Side-chain swaps in a nanobody modelled against a Bacillus SAP domain-containing protein

A lone phenylalanine, set in a helix among aliphatic neighbours, was the most distinctive residue of the otherwise lysine-rich site examined here. The target was a SAP domain-containing protein from Bacillus, possibly a single domain of it, and the binder was a 112-residue nanobody (VHH). All structures and binding effects described here were inferred by computation, not observed.

Target sequence: MAENNQSLQTIEQKALRIFEINRQQAAAEEEKALLKNSIKSAMKENKITEHLLPLDGNSDLKISLNERKTKKVDKEELATDLGISTEAAGKKDVLIKKVEEGRLTHDQFLGYLYEETSEQVQVRKVNA

Starting nanobody: EVQLVESGGGLVQAGGSLRLSCVASGIIFGIFDMAWYRQPPGNERDWVATISGDTTSYADSVKGRFTVSRDNAKNTLYLQMNSLEPEDTATYYCWDGFEDIWGQGTLVTVSS

In silico complex, binder last:
């Protein structure tokens, strides 16, 4: 009992440090998102799709605005039509079972898809 | 629960090719979004390629060199990488857009 207290305290200290790191990472990700949105607005207003910013030595930051196309599922409409929760409609195994049971055809599922086009800012360190 | 496992990374010389695989522990419904991302050393994770049903899209930096594909019978997503450059050095991640889950990554190192 007493000889394990040092090991438990070490585990606890490392766990607390991981928790703190996770909090810092979350805050940093939020700040990056805000900065990228600001950069995106500026790049669109100035009709820029790429810019190189000299860093230190032989490195540049490459700032680019890229188009990304993704297909999304209207989970709320799908859930309503199947009579299940929205959470259940977001699970592949639930949807596959509905297809196997004949309650959803493949063609009907395709009808719940919509295409989302977004512009995304990418900031990458590159060699000059 | 779905899990994603990437493989196929390694060391390759510039101009070379690699094929990455991402095996899902579960059924891939062949119209769900899946994507590849990469994290170069000292950089954030960047989008590389997406496959949505039969539609593919690519970041400008990899267009014409990389091809994303999938085999629904094997629950596997692929990334064929040709004409590799040192700047392609990164840890490559598989992403499932429907359940928003990530694999653990596979390291690709391209030497000059």
């Amino acid at each position: 009992m007493a000889e394990n207290n040092q090991s438990l305290q070490t585990i606890e200290q490392k766990a607390l440090r991981i928790f703190e790191i996770n909090r810092q990472q979350a805050a940093a990700e939020e700040e990056k998102a805000l900065l990228k949105n600001s950069i995106k607005s500026a790049m669109k207003e100035n009709k820029i799709t790429e810019h190189l910013l000299p860093l230190d030595g032989n490195s540049d930051l490459k700032i680019s605005l890229n188009e990304r196309k993704t297909k999304k599922v209207d989970k709320e409409e799908l859930a309503t039509d199947l009579g299940i929760s929205t959470e259940a409609a977001g699970k592949k195994d639930v949807l596959i079972k509905k297809v196997e049971e004949g309650r959803l055809t493949h063609d009907q599922f395709l009808g719940y898809l919509y295409e989302e086009t977004s512009e995304q800012v990418q900031v990458r360190k590159v060699n000059a | 629960e779905v899990q994603l496992v990437e493989s196929g990374g390694g060391l390759v010389q510039a101009g070379g090719s690699l094929r990455l695989s991402c095996v899902a522990s579960g059924i891939i419904f062949g119209i769900f979004d899946m994507a590849w991302y990469r994290q170069p050393p000292g950089n954030e994770r960047d989008w590389v390629a997406t496959i949505s049903g039969d539609t593919t899209s690519y970041a400008d930096s990899v267009k014409g060199r990389f091809t994303v594909s999938r085999d629904n019978a094997k629950n596997t997503l692929y990334l064929q990488m040709n004409s590799l450059e040192p700047e392609d050095t990164a840890t490559y991640y598989c992403w499932d857009g429907f359940e928003d889950i990530w694999g653990q990554g596979t390291l690709v190192t391209v030497s000059s």

Residues were numbered sequentially along each chain, not by an antibody scheme. Each swap was made in the nanobody and compared with the current lead, meaning the best design up to that step. The first lead was the starting design, which could not be placed reliably on the target.

(1) Within the binder's CDR2, the T55W swap did not appreciably alter predicted affinity. The tryptophan lay against K69, T70 and K71 on a target strand, where the threonine had no dependable placement. An indole can rest on the aliphatic stems of lysines, but these contacts brought no clear benefit, and the starting design remained the lead.

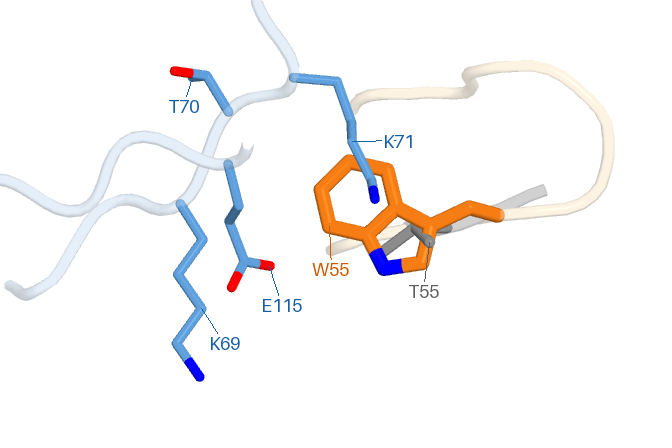
T55W beside target K69, T70, K71 and E115, with the old side chain gray, the new one orange and target residues blue. Here and below, any dashes link polar atoms that lie close in one sampled model; a bond that most other predictions lack is treated as absent in the text.

(2) What T55V did to predicted binding was leave it about as it was. Valine kept the branched shape of threonine while removing its hydroxyl, and the docking stayed uncertain. Neither a large nor a small hydrophobic residue had helped at this position, so T55 was kept.

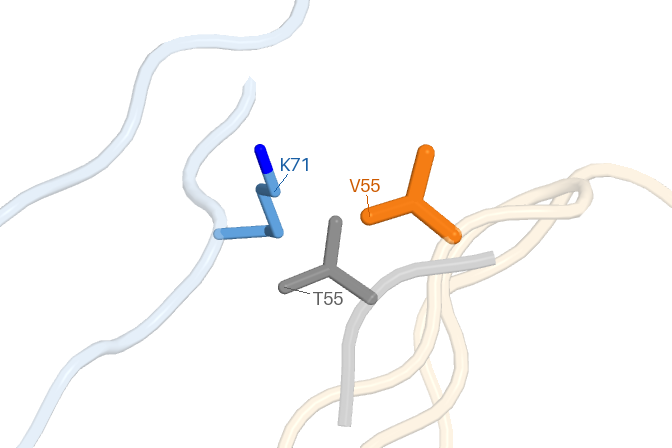
T55V beside target K71.

(3) With S52T present in CDR2, the binder's modelled hold on the target stayed much the same. The threonine touched target K71 and L113, whereas the serine had no reliable position in the starting complex. One added methyl group was apparently tolerated without being useful, and the swap was not carried forward.

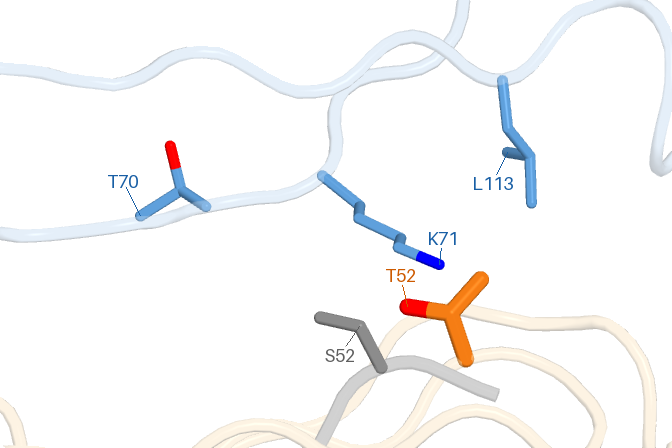
S52T beside target T70, K71 and L113.

(4) The model indicated that D96F, in CDR3, weakened the interface. Neither version docked convincingly, so no particular contact could account for the decline. Removing a negative charge may have been unfavorable against so basic a surface. D96 was retained.

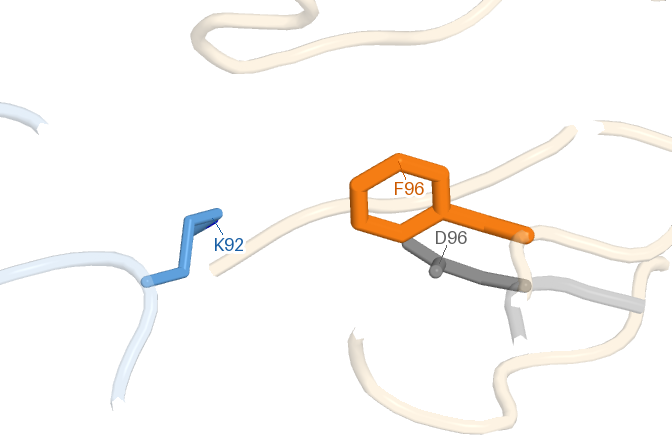
D96F beside target K92.

(5) For the F32Y variant, altered in CDR1, predicted affinity improved. The previously uncertain complex took on a defined arrangement, in which binder Y32 packed against target K92 and hydrogen-bonded to it. Tyrosine differs from phenylalanine only by a hydroxyl, which plausibly supplied a polar anchor while the ring covered the lysine's stem. This variant became the current lead.

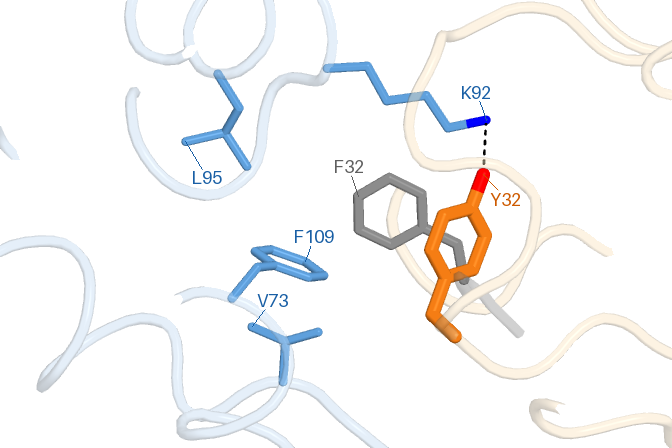
F32Y beside target V73, K92, L95 and F109.

(6) The D96H swap in CDR3 sharply decreased the binder's computed affinity. In the current lead, D96 formed a salt bridge with target K92, and with histidine the complex lost its defined arrangement. Histidine is polar but, like the phenylalanine of step 4, offers no negative charge. Both results pointed to a need for the carboxylate, and D96 stayed.

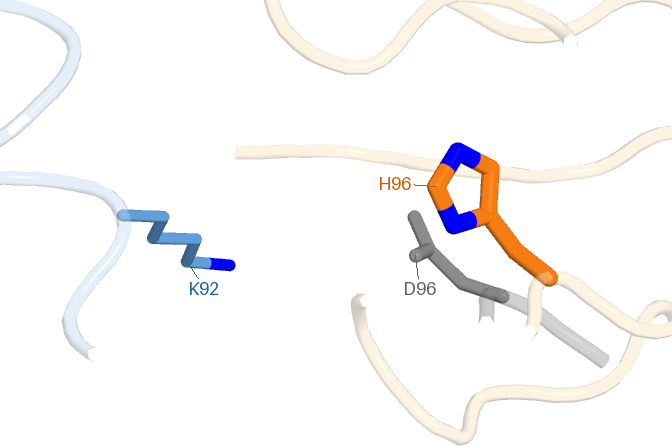
D96H beside target K92.

(7) The predicted effect of Y32W, in CDR1, was to weaken binding. The tyrosine had both packed on target K92 and hydrogen-bonded to it, whereas the tryptophan variant could not be docked with confidence. Together with the original phenylalanine, this suggested that an aromatic ring alone was insufficient and that the hydroxyl mattered. Y32 was kept.

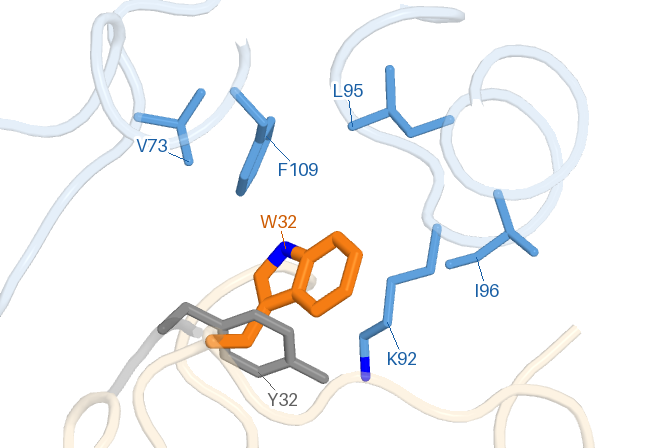
Y32W beside target V73, K92, L95, I96 and F109.

(8) Once D33Y was introduced into CDR1, the modelled grip on the target loosened greatly. Binder D33 had rested against target T70 and K71 and hydrogen-bonded to the K71 backbone. The tyrosine variant found no settled binding mode. A bulky, neutral ring probably fitted poorly where a short acid had approached a lysine-rich strand, and the swap was discarded.

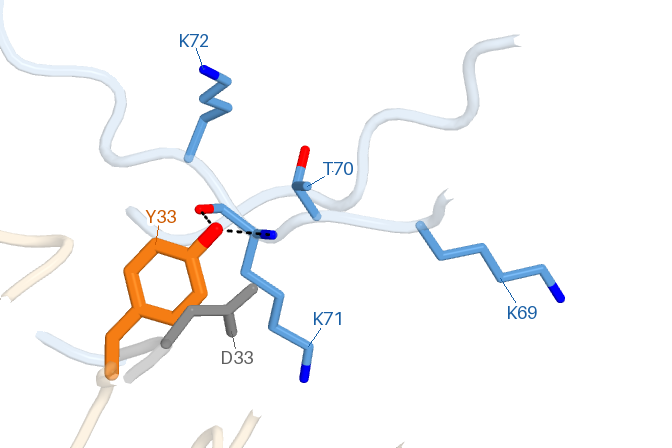
D33Y beside target K69, T70, K71 and K72.

(9) According to the model, G53F in CDR2 greatly strengthened the interface. The glycine had made no persistent contact, while the phenylalanine packed against target L110 and L113, probably burying hydrophobic surface that had gone unused. Other contacts shifted too. Binder D33 left target T70 and K71 for a salt bridge with K72, and framework residue E44 packed against target R124 and paired with its charge. These shifts may have shared in the gain. The F32Y/G53F design became the current lead.

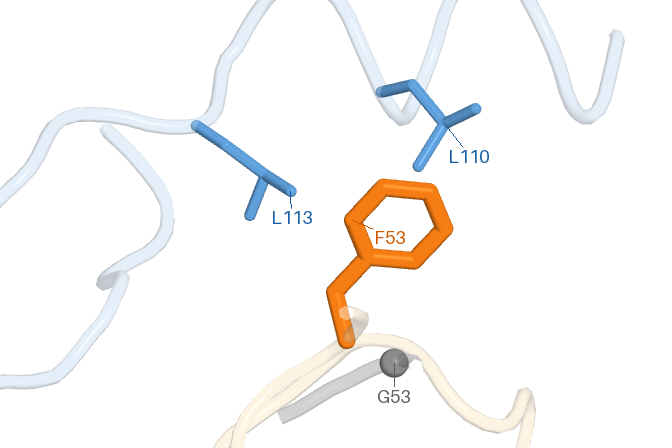
G53F beside target L110 and L113.

(10) For the I31T variant, changed in CDR1, computed affinity declined. The isoleucine had spanned target H106, F109, L110 and L113, but the threonine reached only F109 and L110. Elsewhere, binder E44 lost its hold on target R124, while the binder's S25 backbone gained a hydrogen bond to K92 and D33 touched T70 again. A smaller, more polar residue seemed to cover this largely hydrophobic patch less well, and I31 was retained.

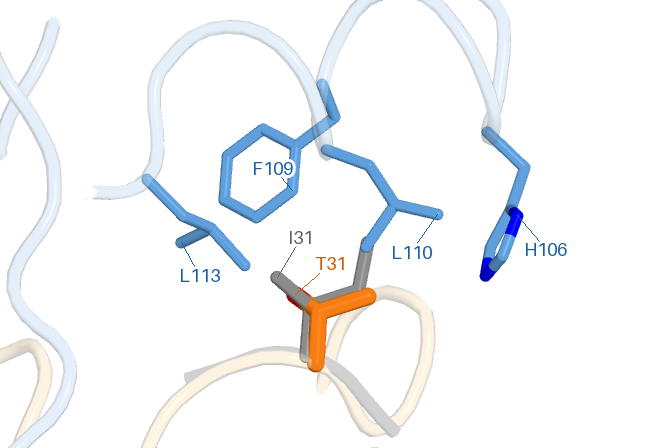
I31T beside target H106, F109, L110 and L113.

(11) Within CDR2, the D54Y swap greatly decreased predicted affinity. The aspartate had formed a salt bridge with target K71, and without it no reliable complex emerged. Although a ring had helped at neighbouring position 53, this position appeared to need a charged partner for the lysine. The lead was unchanged.

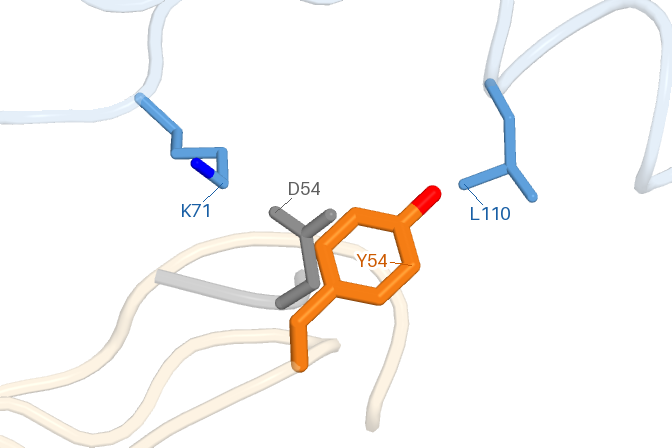
D54Y beside target K71 and L110.

(12) What S52L did to modelled binding was weaken it severely. In the current lead, this CDR2 serine fitted against target T70 and K71, hydrogen-bonding to T70 and to the K71 backbone. The leucine variant had no dependable placement. Leucine is larger and lacks a hydroxyl, whereas the threonine tolerated in step 3, albeit in the starting design, was small and kept one. Either size or hydrogen bonding could explain the difference. S52 stayed.

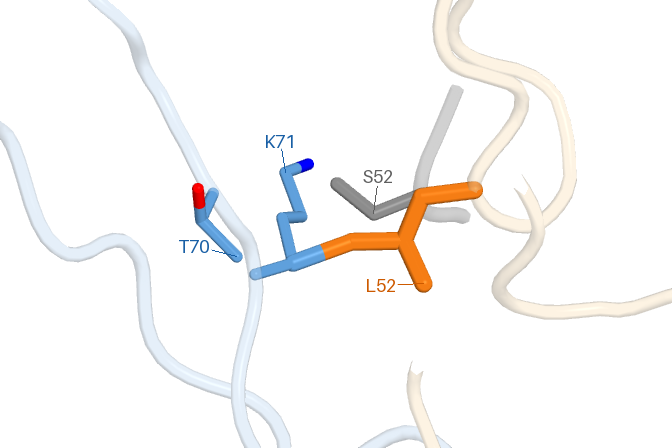
S52L beside target T70 and K71.

(13) With G97R in CDR3, the binder's predicted hold became far looser. The glycine had only grazed target K72, and the arginine variant failed to dock in a defined way. So slight a contact explained little. A long cation may have been crowded or repelled by nearby lysines, or the loop may have needed glycine's flexibility. The swap was dropped.

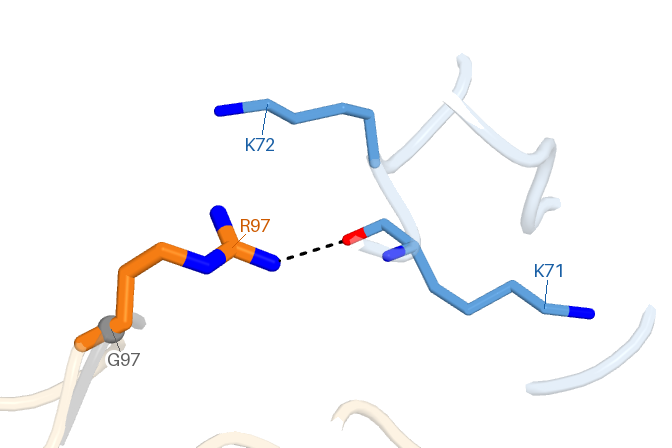
G97R beside target K71 and K72.

(14) In the model, I28F in CDR1 strengthened the interface. The isoleucine had made no lasting contact, but the phenylalanine settled among target L95, V99, L104, H106 and F109, and neighbouring binder residue I27 came to rest on V99. In the framework, E44 lost its packing and salt bridge with target R124, and R45 lost a backbone hydrogen bond to the same residue. Filling the hydrophobic hollow apparently outweighed those losses. The I28F/F32Y/G53F design became the current lead.

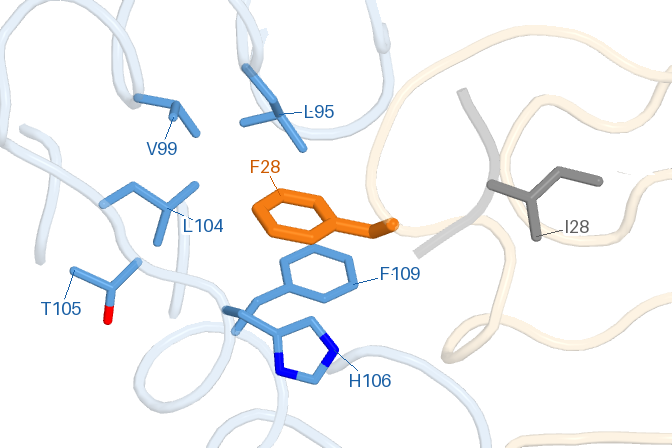
I28F beside target L95, V99, L104, T105, H106 and F109, with the old binder superimposed on the new pose.

(15) For the E99D variant, in CDR3, predicted affinity fell steeply. The glutamate had lain along target K92 and hydrogen-bonded to its backbone, while the aspartate variant could not be positioned reliably. The charge was unchanged and the side chain only one methylene shorter, so reach was the likely requirement. E99 was kept.

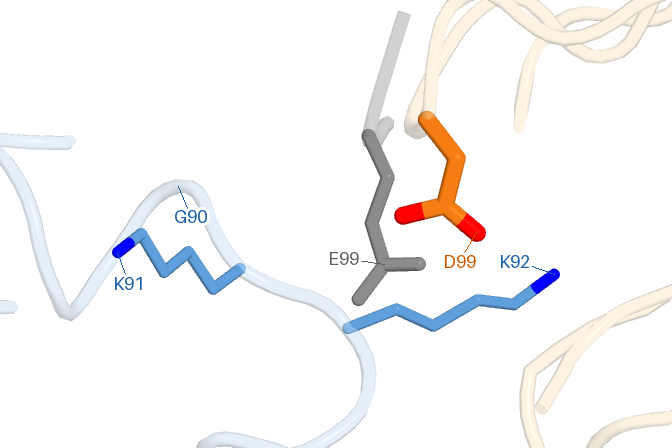
E99D beside target G90, K91 and K92.

(16) The D54P swap in CDR2 markedly decreased the binder's computed affinity. The salt bridge to target K71 disappeared, and the proline made no consistent contact. Binder D33 moved from target K72 to K71, and the F53 backbone gained a hydrogen bond to K71. In the framework, Y37 lost its hydrogen bond to target R68 and W47 its packing on N66. As in step 11, loss of the acid was a likely cause, perhaps compounded by proline's constraint on the loop. D54 was retained.

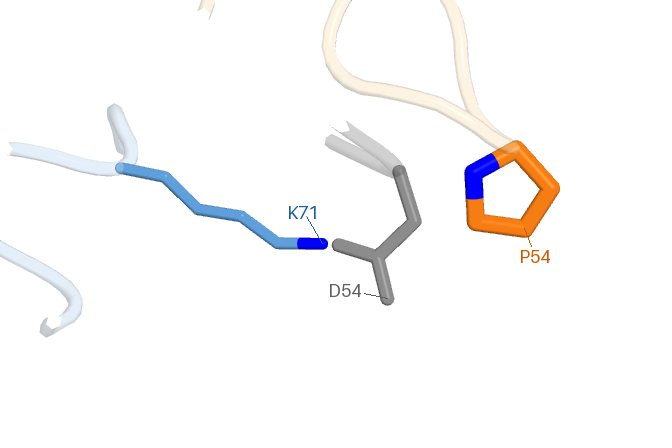
D54P beside target K71.

(17) The expected effect of S57W, in CDR2, was to weaken binding drastically. The serine had packed against target K69 and hydrogen-bonded to its backbone, and the tryptophan variant yielded no trustworthy complex. An indole was probably too large for so close an approach to the strand, and the swap was not kept.

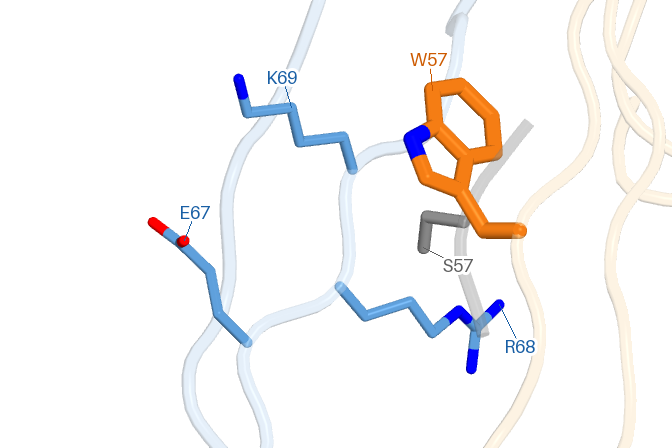
S57W beside target E67, R68 and K69.

The best design overall was I28F/F32Y/G53F. Its predicted binding was far better than that of the starting nanobody, and its interface was modelled with confidence.

Final nanobody: EVQLVESGGGLVQAGGSLRLSCVASGIFFGIYDMAWYRQPPGNERDWVATISFDTTSYADSVKGRFTVSRDNAKNTLYLQMNSLEPEDTATYYCWDGFEDIWGQGTLVTVSS

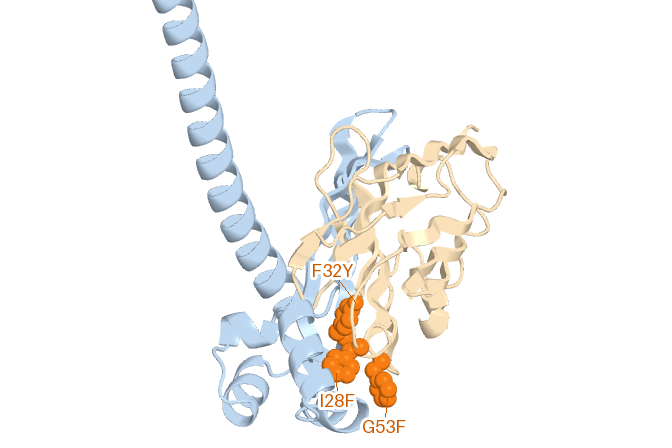
The whole final complex, with the target pale blue, the binder pale orange and the side chains that differ from the start shown as orange spheres.

Against this target, the predictions favored substantial hydrophobic side chains on the patch around F109. Binder F28 filled the hollow beside target L95 and V99, I31 spanned H106 to L113, and F53 covered L110 and L113. Target K92 was best met by a tyrosine at binder position 32, an aspartate at 96 and the full length of a glutamate at 99. Along the target strand from K69 to K72, the models preferred short polar residues: hydroxyls at binder positions 52 and 57 for backbone hydrogen bonds, and aspartates at 54 and 33 to pair with K71 and K72.

Further contacts appeared in the final model but were not tested by swaps. Binder F98 packed against a surface that included target V73, L95 and F109. In the framework, Y37 and W47 met the target strand around R68, E44 paired with K32 and K36, and D46 paired with R124.

The predictions argued against removing or shortening the acids that faced lysines, placing bulky residues at 33, 52 or 57, putting arginine at 97, or making position 31 smaller and more polar. Added hydrophobic bulk was favored where it reached the target's nonpolar patch, and was neutral or harmful along the charged strand.